Reading a nanobody interface on an SgcJ/EcaC family oxidoreductase

The starting design was a nanobody set against the side of a bacterial SgcJ/EcaC family oxidoreductase, where it reached across exposed strands and a neighboring helix. Every structure and outcome here was computed, so statements about binding are predictions rather than measurements.

Target sequence: MTSLIRNAIGERERTFLTLTENDIIQLFDRWNKSLQTGNPDKVADNYAEDAILLPTRSNIPRTNRQEICNYFEHFLKQKPVAIVKMRVIRLSRYSAMDSGLYTFTLSQNGKLIEIPARYTFEYELINGQWLIVGHHSSIMPE

Starting nanobody: QVQLQESGGGLVQAGGSLRLSCAASGNIDPNFSMGWYRQAPGKEREFVAAIIGAGYTRYADSVKGRFTISRDNAKNTVYLQMNSLKPEDTAVYYCASVSGDYWGQGTQVTVSS

Structure prediction before any mutation:
């Protein structure tokens, strides 16, 4: 199988996937650690320029870096940490998917609260980096 | 279900140190988040410190730089190292899950001037 290669910044590069499930877990950990920086740009660096984010705490989809940064400018004020409770990883020829349940721990007014949620991260290799191209996160309905 | 048991409280002079332990037993989710809370006489219970998942930490402003929370997963035990203790730290200290579902019985810490 030949890879599809696109030029310029932000273009996707497709190749044979050689990642393990542990490598995908480490991509999640990278994203989670970026939340601890309090810096929306460092969080957005985990995402492709044209990534789609359906975020936990907003009804408005984010479809580019500026919109993703805007969401995290507000969300990071609550110092979120995501703790995975259940996870299924699917490795595909051109991408990887990490789906499951995580709980956000947030800081509000000197107190900690927990928000359980369902998630999916989809990753693709872009210009030598595995980046999030899709992220869905929704509060548990029950 | 989870059972939590605190130990390590006692009487200490101001400026001194204590180490509290919280042993967890039962059906433990290995990533559940644990914290320390305290209640002084006549006051509401307040947050002190938490360890979230694999080791992310949070502290109340009143204890930052003096208290350190840590976890030994092999022993299912969470620790609170309390340094530079002040009379204002006098309270019953409770170990609890961050969810609020599980609480220990508490251990008394008394800091004399």
């Amino acid at each position: 199988m030949t890879s599809l290669i696109r030029n310029a910044i932000g273009e996707r590069e497709r190749t044979f996937l050689t990642l393990t499930e542990n490598d995908i877990i480490q991509l999640f950990d990278r994203w989670n650690k970026s939340l601890q920086t309090g810096n929306p740009d460092k969080v957005a660096d985990n995402y492709a320029e044209d990534a789609i984010l359906l975020p936990t705490r907003s009804n408005i989809p984010r479809t580019n870096r500026q919109e993703i940064c805007n969401y995290f400018e507000h969300f990071l004020k609550q110092k979120p940490v995501a703790i995975v409770k259940m996870r299924v990883i699917r490795l595909s020829r051109y991408s990887a998917m990490d789906s499951g349940l995580y709980t956000f721990t947030l800081s509000q007014n000197g107190k900690l609260i927990e928000i359980p949620a369902r998630y999916t991260f989809e990753y693709e290799l872009i210009n030598g980096q595995w980046l999030i191209v899709g992220h869905h996160s929704s509060i548990m309905p029950e | 279900q989870v059972q939590l048991q605190e130990s390590g409280g006692g009487l200490v002079q101001a400026g001194g140190s204590l180490r509290l332990s919280c042993a967890a037993s039962g059906n433990i989710d290995p990533n559940f988040s644990m914290g320390w809370y305290r209640q002084a006489p006549g006051k509401e219970r307040e947050f002190v410190a938490a360890i979230i998942g694999a080791g992310y930490t949070r502290y109340a402003d009143s204890v930052k730089g003096r208290f350190t929370i840590s976890r030994d997963n092999a022993k299912n035990t969470v620790y609170l190292q309390m340094n530079s203790l002040k009379p204002e730290d006098t309270a019953v200290y409770y170990c609890a899950s961050v969810s609020g579902d599980y609480w220990g019985q508490g251990t008394q810490v008394t800091v004399s001037s």

Residues are numbered sequentially along each chain, without an antibody numbering scheme. In the nanobody's CDR1, D29 formed a salt bridge with target K85, and N31 rested on target I83. In CDR2, I52 lay across target V81, I83 and T105, while Y56 packed against target Q36 and V81 and hydrogen-bonded to target N32. Nearby, R58 made hydrogen bonds to target Q36 and the backbone of target K79.

From CDR3, V98 leaned on target L112 and E114. The framework brought F47 against the same leucine and placed K64 near the like charge of target K79. Each variant below was built on the best design up to that point, called the parent, and compared with it. All substitutions were in the nanobody.

1. V98Y and S99K changed adjacent CDR3 residues: the valine sat against target L112 and E114, and the serine only grazed E114. The pair was predicted to be very harmful. No reliable pose emerged, so there were no new contacts to interpret. A lysine near a glutamate looks attractive and a tyrosine may have been too bulky, but the two effects could not be separated.

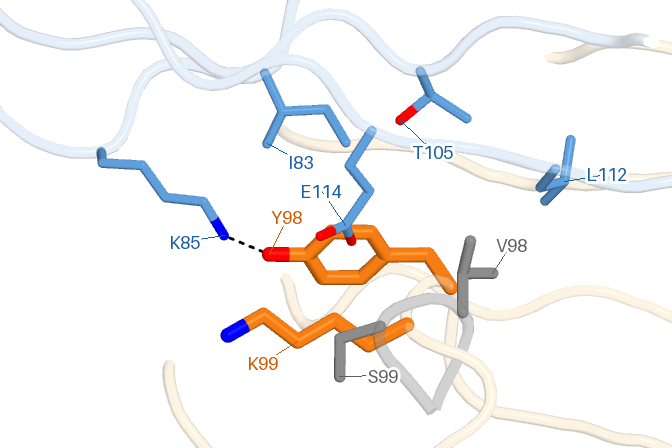
V98Y and S99K near target T105, L112 and E114, with old side chains in gray, new ones in orange and target residues in blue. These views use one predicted model apiece and draw its polar contacts as dashes; the text follows the consensus of the predictions, so the two can differ.

2. N31E replaced the CDR1 residue resting on target I83, and R58Q shortened the arginine that bonded to target Q36 and the K79 backbone. This variant was computed to be strongly unfavorable, again without a trustworthy pose. Glutamine can donate hydrogen bonds, but it may have lacked the reach to serve both of arginine's partners.

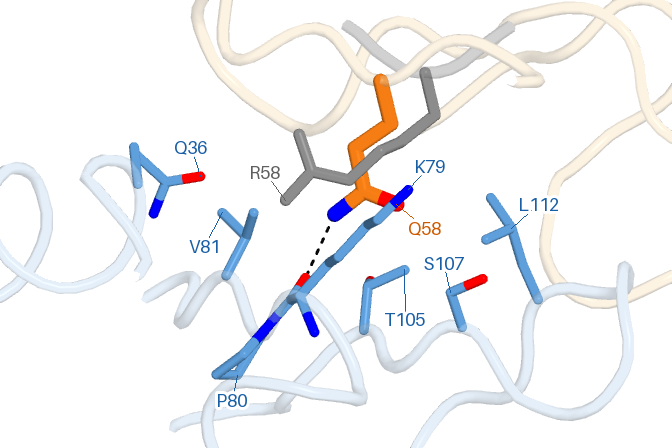
R58Q beside target Q36, K79 and V81.

3. F32M in CDR1 and G55E in CDR2 altered two residues that had no steady contact with the target. Together they were predicted to be helpful, and the variant became the parent. M32 still made no lasting contact, while E55 just reached K33 on the target's helix. An acid near that lysine may have improved the charge match, though such a light touch did not fully explain the gain.

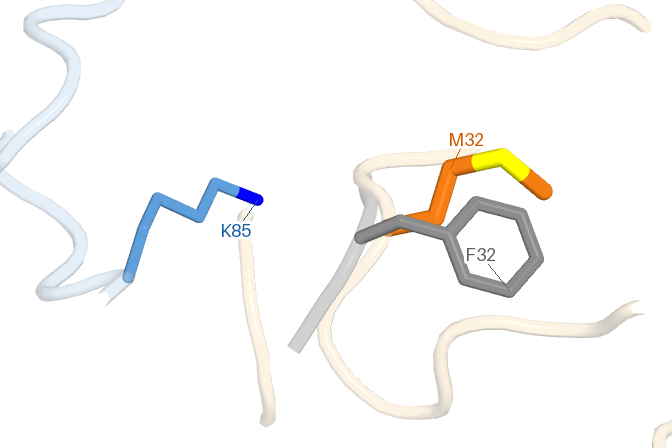
F32M with target K85.

4. S33N enlarged a CDR1 serine that brushed target T105 and E114, and G53Y put a ring on a CDR2 glycine that skimmed target I83. The combination was predicted to be very harmful, and the model could not place the nanobody with confidence. Both original residues were small and lay close to the target's strands, so crowding was a plausible cause.

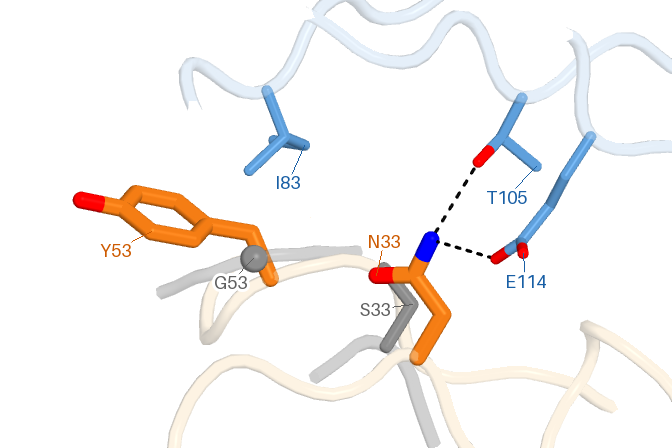
S33N and G53Y facing target I83, T105 and E114.

5. N31T changed an asparagine that, in this parent, only lightly touched target I83, V84 and K85. It came with A54N, at a CDR2 position with no steady contact. The pair was computed to be favorable and was carried forward, with M32 and E55, as the new parent. T31 hydrogen-bonded to target K85, N54 remained out of contact, and E55 now formed a salt bridge with target K33. Polar links to both lysines offered a likely explanation, although neither substitution was tested alone.

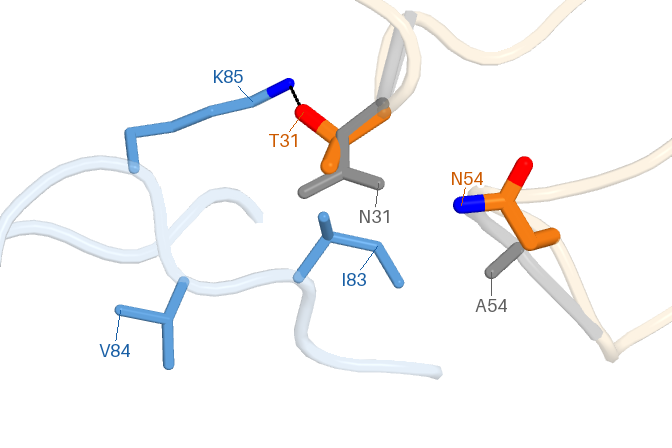
N31T and A54N with target I83, V84 and K85.

6. D29F and E55L exchanged two acids for hydrophobic residues, where D29 had paired with target K85 and E55 with target K33. The exchange was predicted to be harmful. Neither new side chain found a steady contact, and T31 gave up its bond to K85 and settled against target I83. These positions apparently had a use for negative charge and little to offer a greasy side chain.

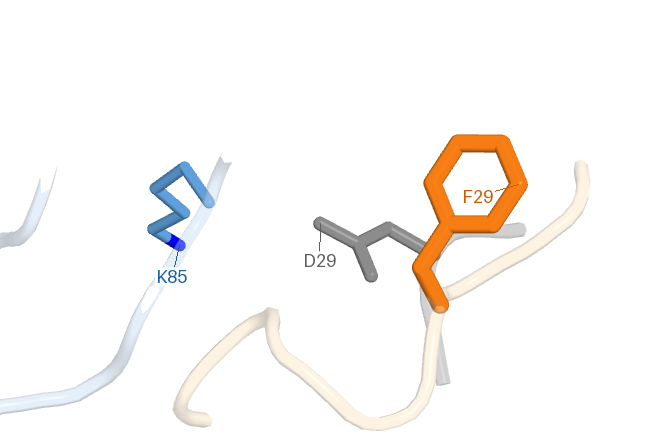
D29F near target K85.

7. D29F returned with T31F, replacing both the salt bridge and the hydrogen bond to target K85. The result was computed to be unfavorable. F29 again had no stable partner, F31 merely grazed the lysine, and the bridge from E55 to target K33 disappeared. The rings seem to have removed polar interactions without adding useful packing.

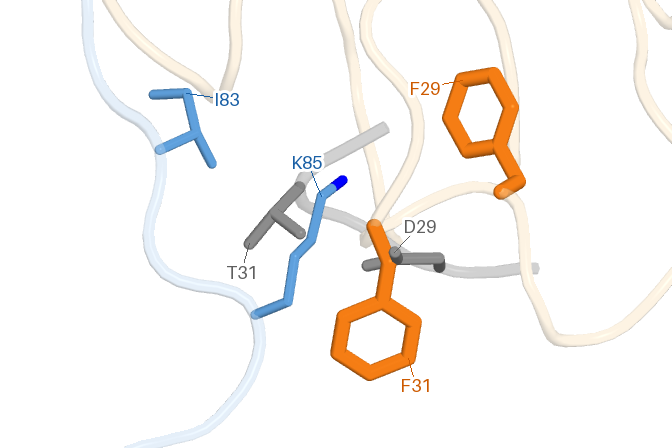
T31F and D29F beside target I83 and K85.

8. S33G and S99D changed two serines at the edge of contact, the first near target T105 and E114 and the second near E114. This variant was predicted to be very harmful. G33 still brushed E114, but D99 placed a negative charge next to that glutamate. Although T31 and Y56 gained packing on target I83, repulsion between the acids, the loss of serine 33's side chain, or both may have outweighed it.

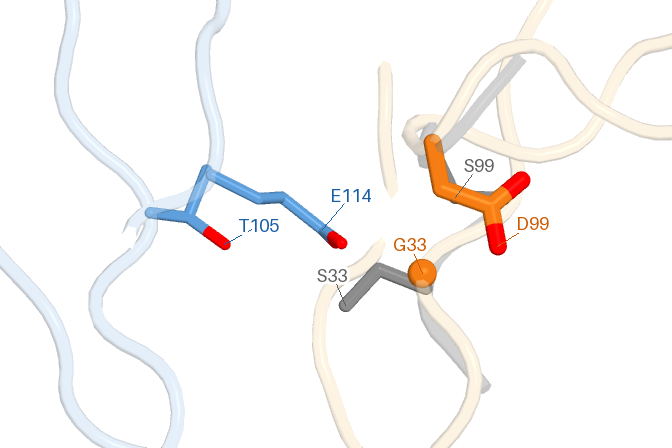
S33G and S99D near target T105 and E114.

9. S33I and G53L introduced branched hydrophobic side chains where the serine had skimmed target T105 and E114 and the glycine had skimmed target I83. The pair was computed to be strongly unfavorable. I33 packed against target I83 and T105, and L53 and T31 also met I83. However, D29 lost its bridge to target K85 and V98 came away from target E114. The added bulk probably made its contacts at the expense of the surrounding fit.

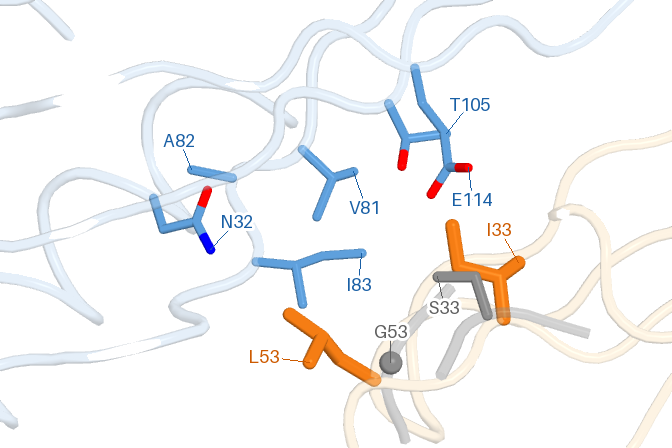
S33I and G53L over target V81, I83, T105 and E114.

10. S33G removed the side chain lying close to target T105 and E114, while Y56H put a smaller ring in place of the tyrosine on target Q36 and V81. The prediction was that this would be very harmful. H56 kept both packing partners, G33 stayed near E114, and T31 gained contact with target I83, but E55 lost its bridge to target K33. These modest changes explained the large drop poorly. With asparagine, isoleucine and glycine all appearing in poor variants, nanobody position 33 may have depended on serine's particular size and hydroxyl.

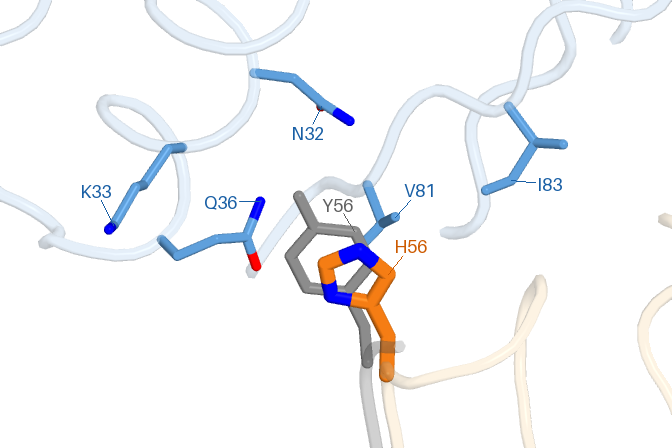
Y56H among target N32, K33, Q36 and V81.

11. R58N shortened the residue bonded to target Q36 and the K79 backbone, and V98I added one carbon to the residue against target L112 and E114. The variant was computed to be strongly unfavorable. I98 kept the valine's partners, whereas N58 made neither of the arginine's hydrogen bonds and rested on L112 instead. Y56 gained contact with target I83, and the bridge from E55 to target K33 was lost. The missing polar links were the likeliest cause, though I98 could not be cleared.

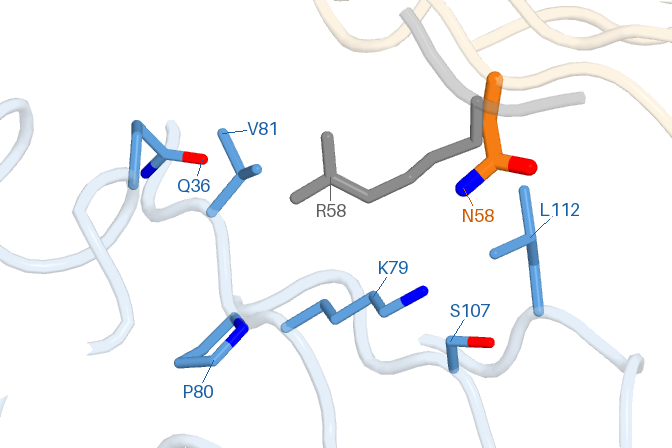
R58N among target Q36, K79, V81 and L112.

12. G53L filled out the glycine beside target I83, and R58I replaced the hydrogen-bond donor to target Q36 and K79 with a hydrocarbon. The two were predicted to be very harmful, despite an abundance of new contacts. L53 packed on I83, and I58 on target K79, V81, T105 and L112. The backbones of nanobody F47 and T57 bonded to target G110 and Q36 respectively, and nanobody D61 paired with K79. Yet the arginine's bonds were gone, as were the links from D29 and T31 to target K85, suggesting that the new contacts were poor replacements.

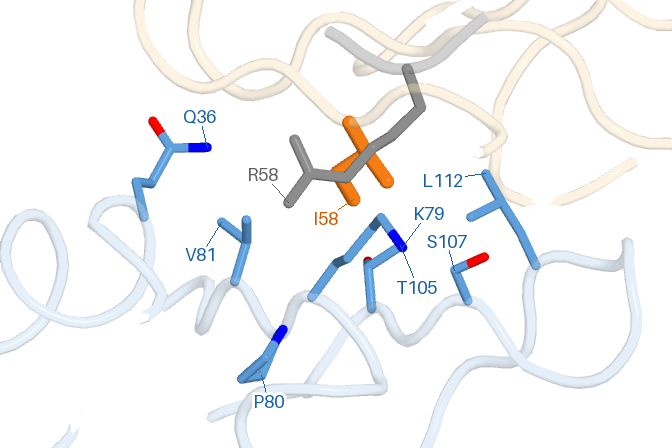
R58I surrounded by target Q36, K79, V81, T105 and L112.

13. T31S trimmed a methyl group from the residue bonded to target K85, and Y56V removed the ring lying on target Q36 and V81. This pairing was computed to be unfavorable. S31 preserved the hydrogen bond, but V56 reached only V81, and E55 lost its bridge to target K33. That pointed toward position 56, where valine was probably too short to span helix and strand.

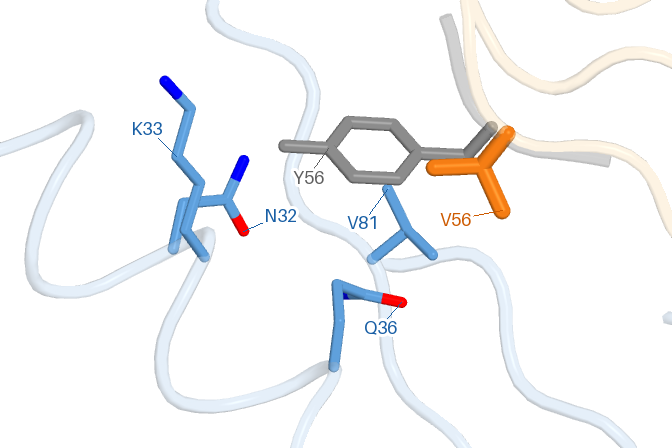
Y56V beside target N32, K33, Q36 and V81.

14. T31E and Y56E put acids in place of the threonine bonded to target K85 and the tyrosine against target Q36 and V81. The outcome was predicted to be very harmful, and the nanobody adopted a different pose. E31 now made a backbone hydrogen bond with target K33, while E56 touched Q36 but not V81. A carboxylate is a poor partner for valine, which may have encouraged the shift.

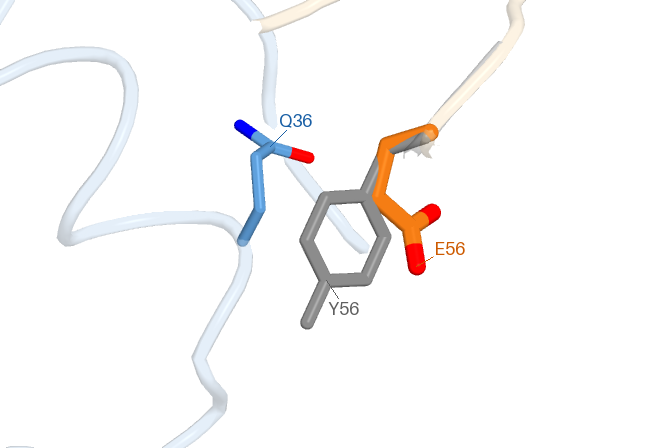
Y56E with target Q36, shown with the old binder laid onto the new pose.

15. M32Y placed a ring at a CDR1 position that lightly touched target K85, and E55G took away the acid paired with target K33. Their combined effect was computed to be strongly unfavorable. Y32 only grazed K85, G55 made no steady contact, and D29 lost its salt bridge, although T31 gained packing on target I83. Both lysines had thus lost their acidic partners, a likely cost. The variant came close to undoing the earlier F32M and G55E pair, but still did not reveal which mattered more.

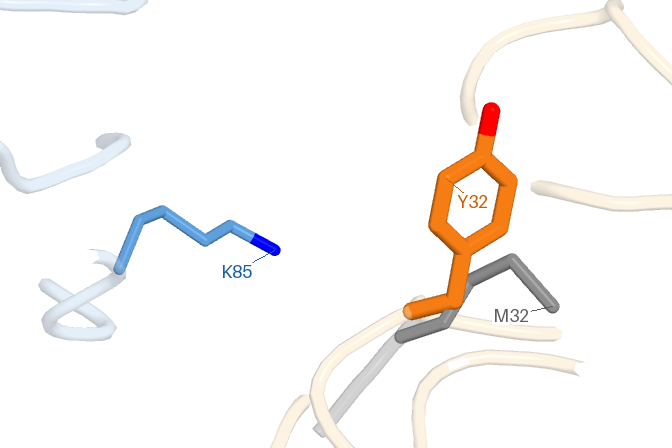
M32Y next to target K85.

16. G53Y added a ring beside target I83, while Y56V removed the one against target Q36 and V81. Redistributing the bulk this way was predicted to be very harmful. Y53 packed on I83, V56 held only V81, and R58 lost its bond to Q36. The drop was larger than when Y56V accompanied T31S, consistent with nanobody position 53 needing glycine's small size or backbone freedom.

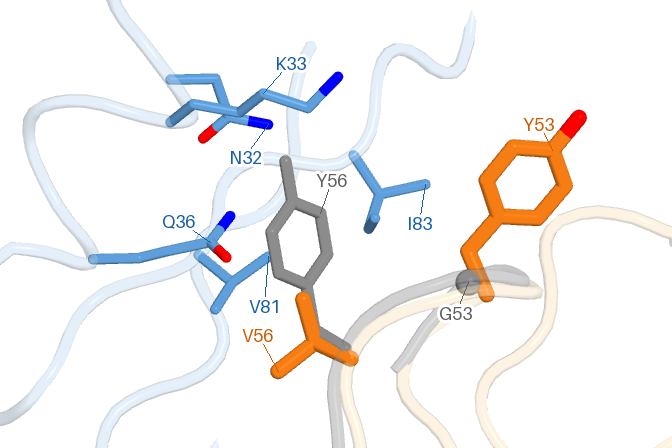
Y56V and G53Y near target Q36, V81 and I83.

17. T31I removed the hydroxyl-bearing residue bonded to target K85, and V98P put a rigid proline at the CDR3 contact with target L112 and E114. The pair was computed to be strongly unfavorable. I31 packed on target I83, and P98 touched target L112, I113 and E114. Nanobody Y37 bonded to the L112 backbone and A50 met that leucine, but nanobody R45 approached the like charge of target K111, and E55 lost its bridge to target K33. Extra packing apparently failed to repay the lost polar links and the new repulsion.

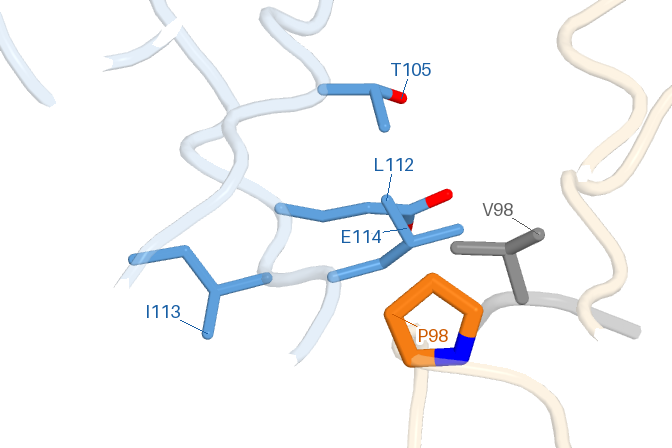
V98P against target L112, I113 and E114.

The best design overall was variant 5, which carried N31T, F32M, A54N and G55E. It had a confidently modeled interface and was predicted to be far more favorable than the starting nanobody.

Final nanobody: QVQLQESGGGLVQAGGSLRLSCAASGNIDPTMSMGWYRQAPGKEREFVAAIIGNEYTRYADSVKGRFTISRDNAKNTVYLQMNSLKPEDTAVYYCASVSGDYWGQGTQVTVSS

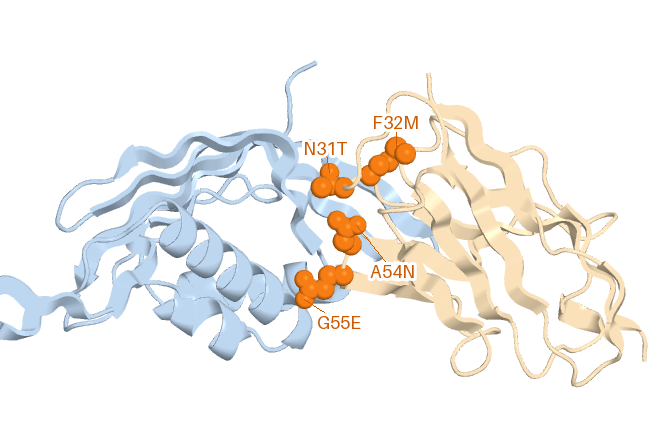
The whole final complex, with the target in pale blue, the nanobody in pale orange and side chains that differ from the start as orange spheres.

Against this target, the predictions favored a compact hydrophobic center bordered by well-matched polar groups. Nanobody I52 covered target V81, I83 and T105, while F47 and V98 met target L112. Position 56 did best with a tyrosine spanning target Q36 and V81, and position 58 with an arginine reaching Q36 and the K79 backbone. At the rim, the favored arrangement was an acid at 29 and a small hydroxyl side chain at 31 for target K85, with another acid at 55 for target K33. M32 and N54 came with the gains but had no clear interface role.

The predictions argued against replacing the nanobody's S33, G53 or V98, putting an acid next to target E114, or trading polar links for hydrophobic bulk. Because substitutions came in pairs, each single-position preference remains an inference. The most consistent lesson was that added packing did not improve predicted binding when it came at the cost of established hydrogen bonds and salt bridges.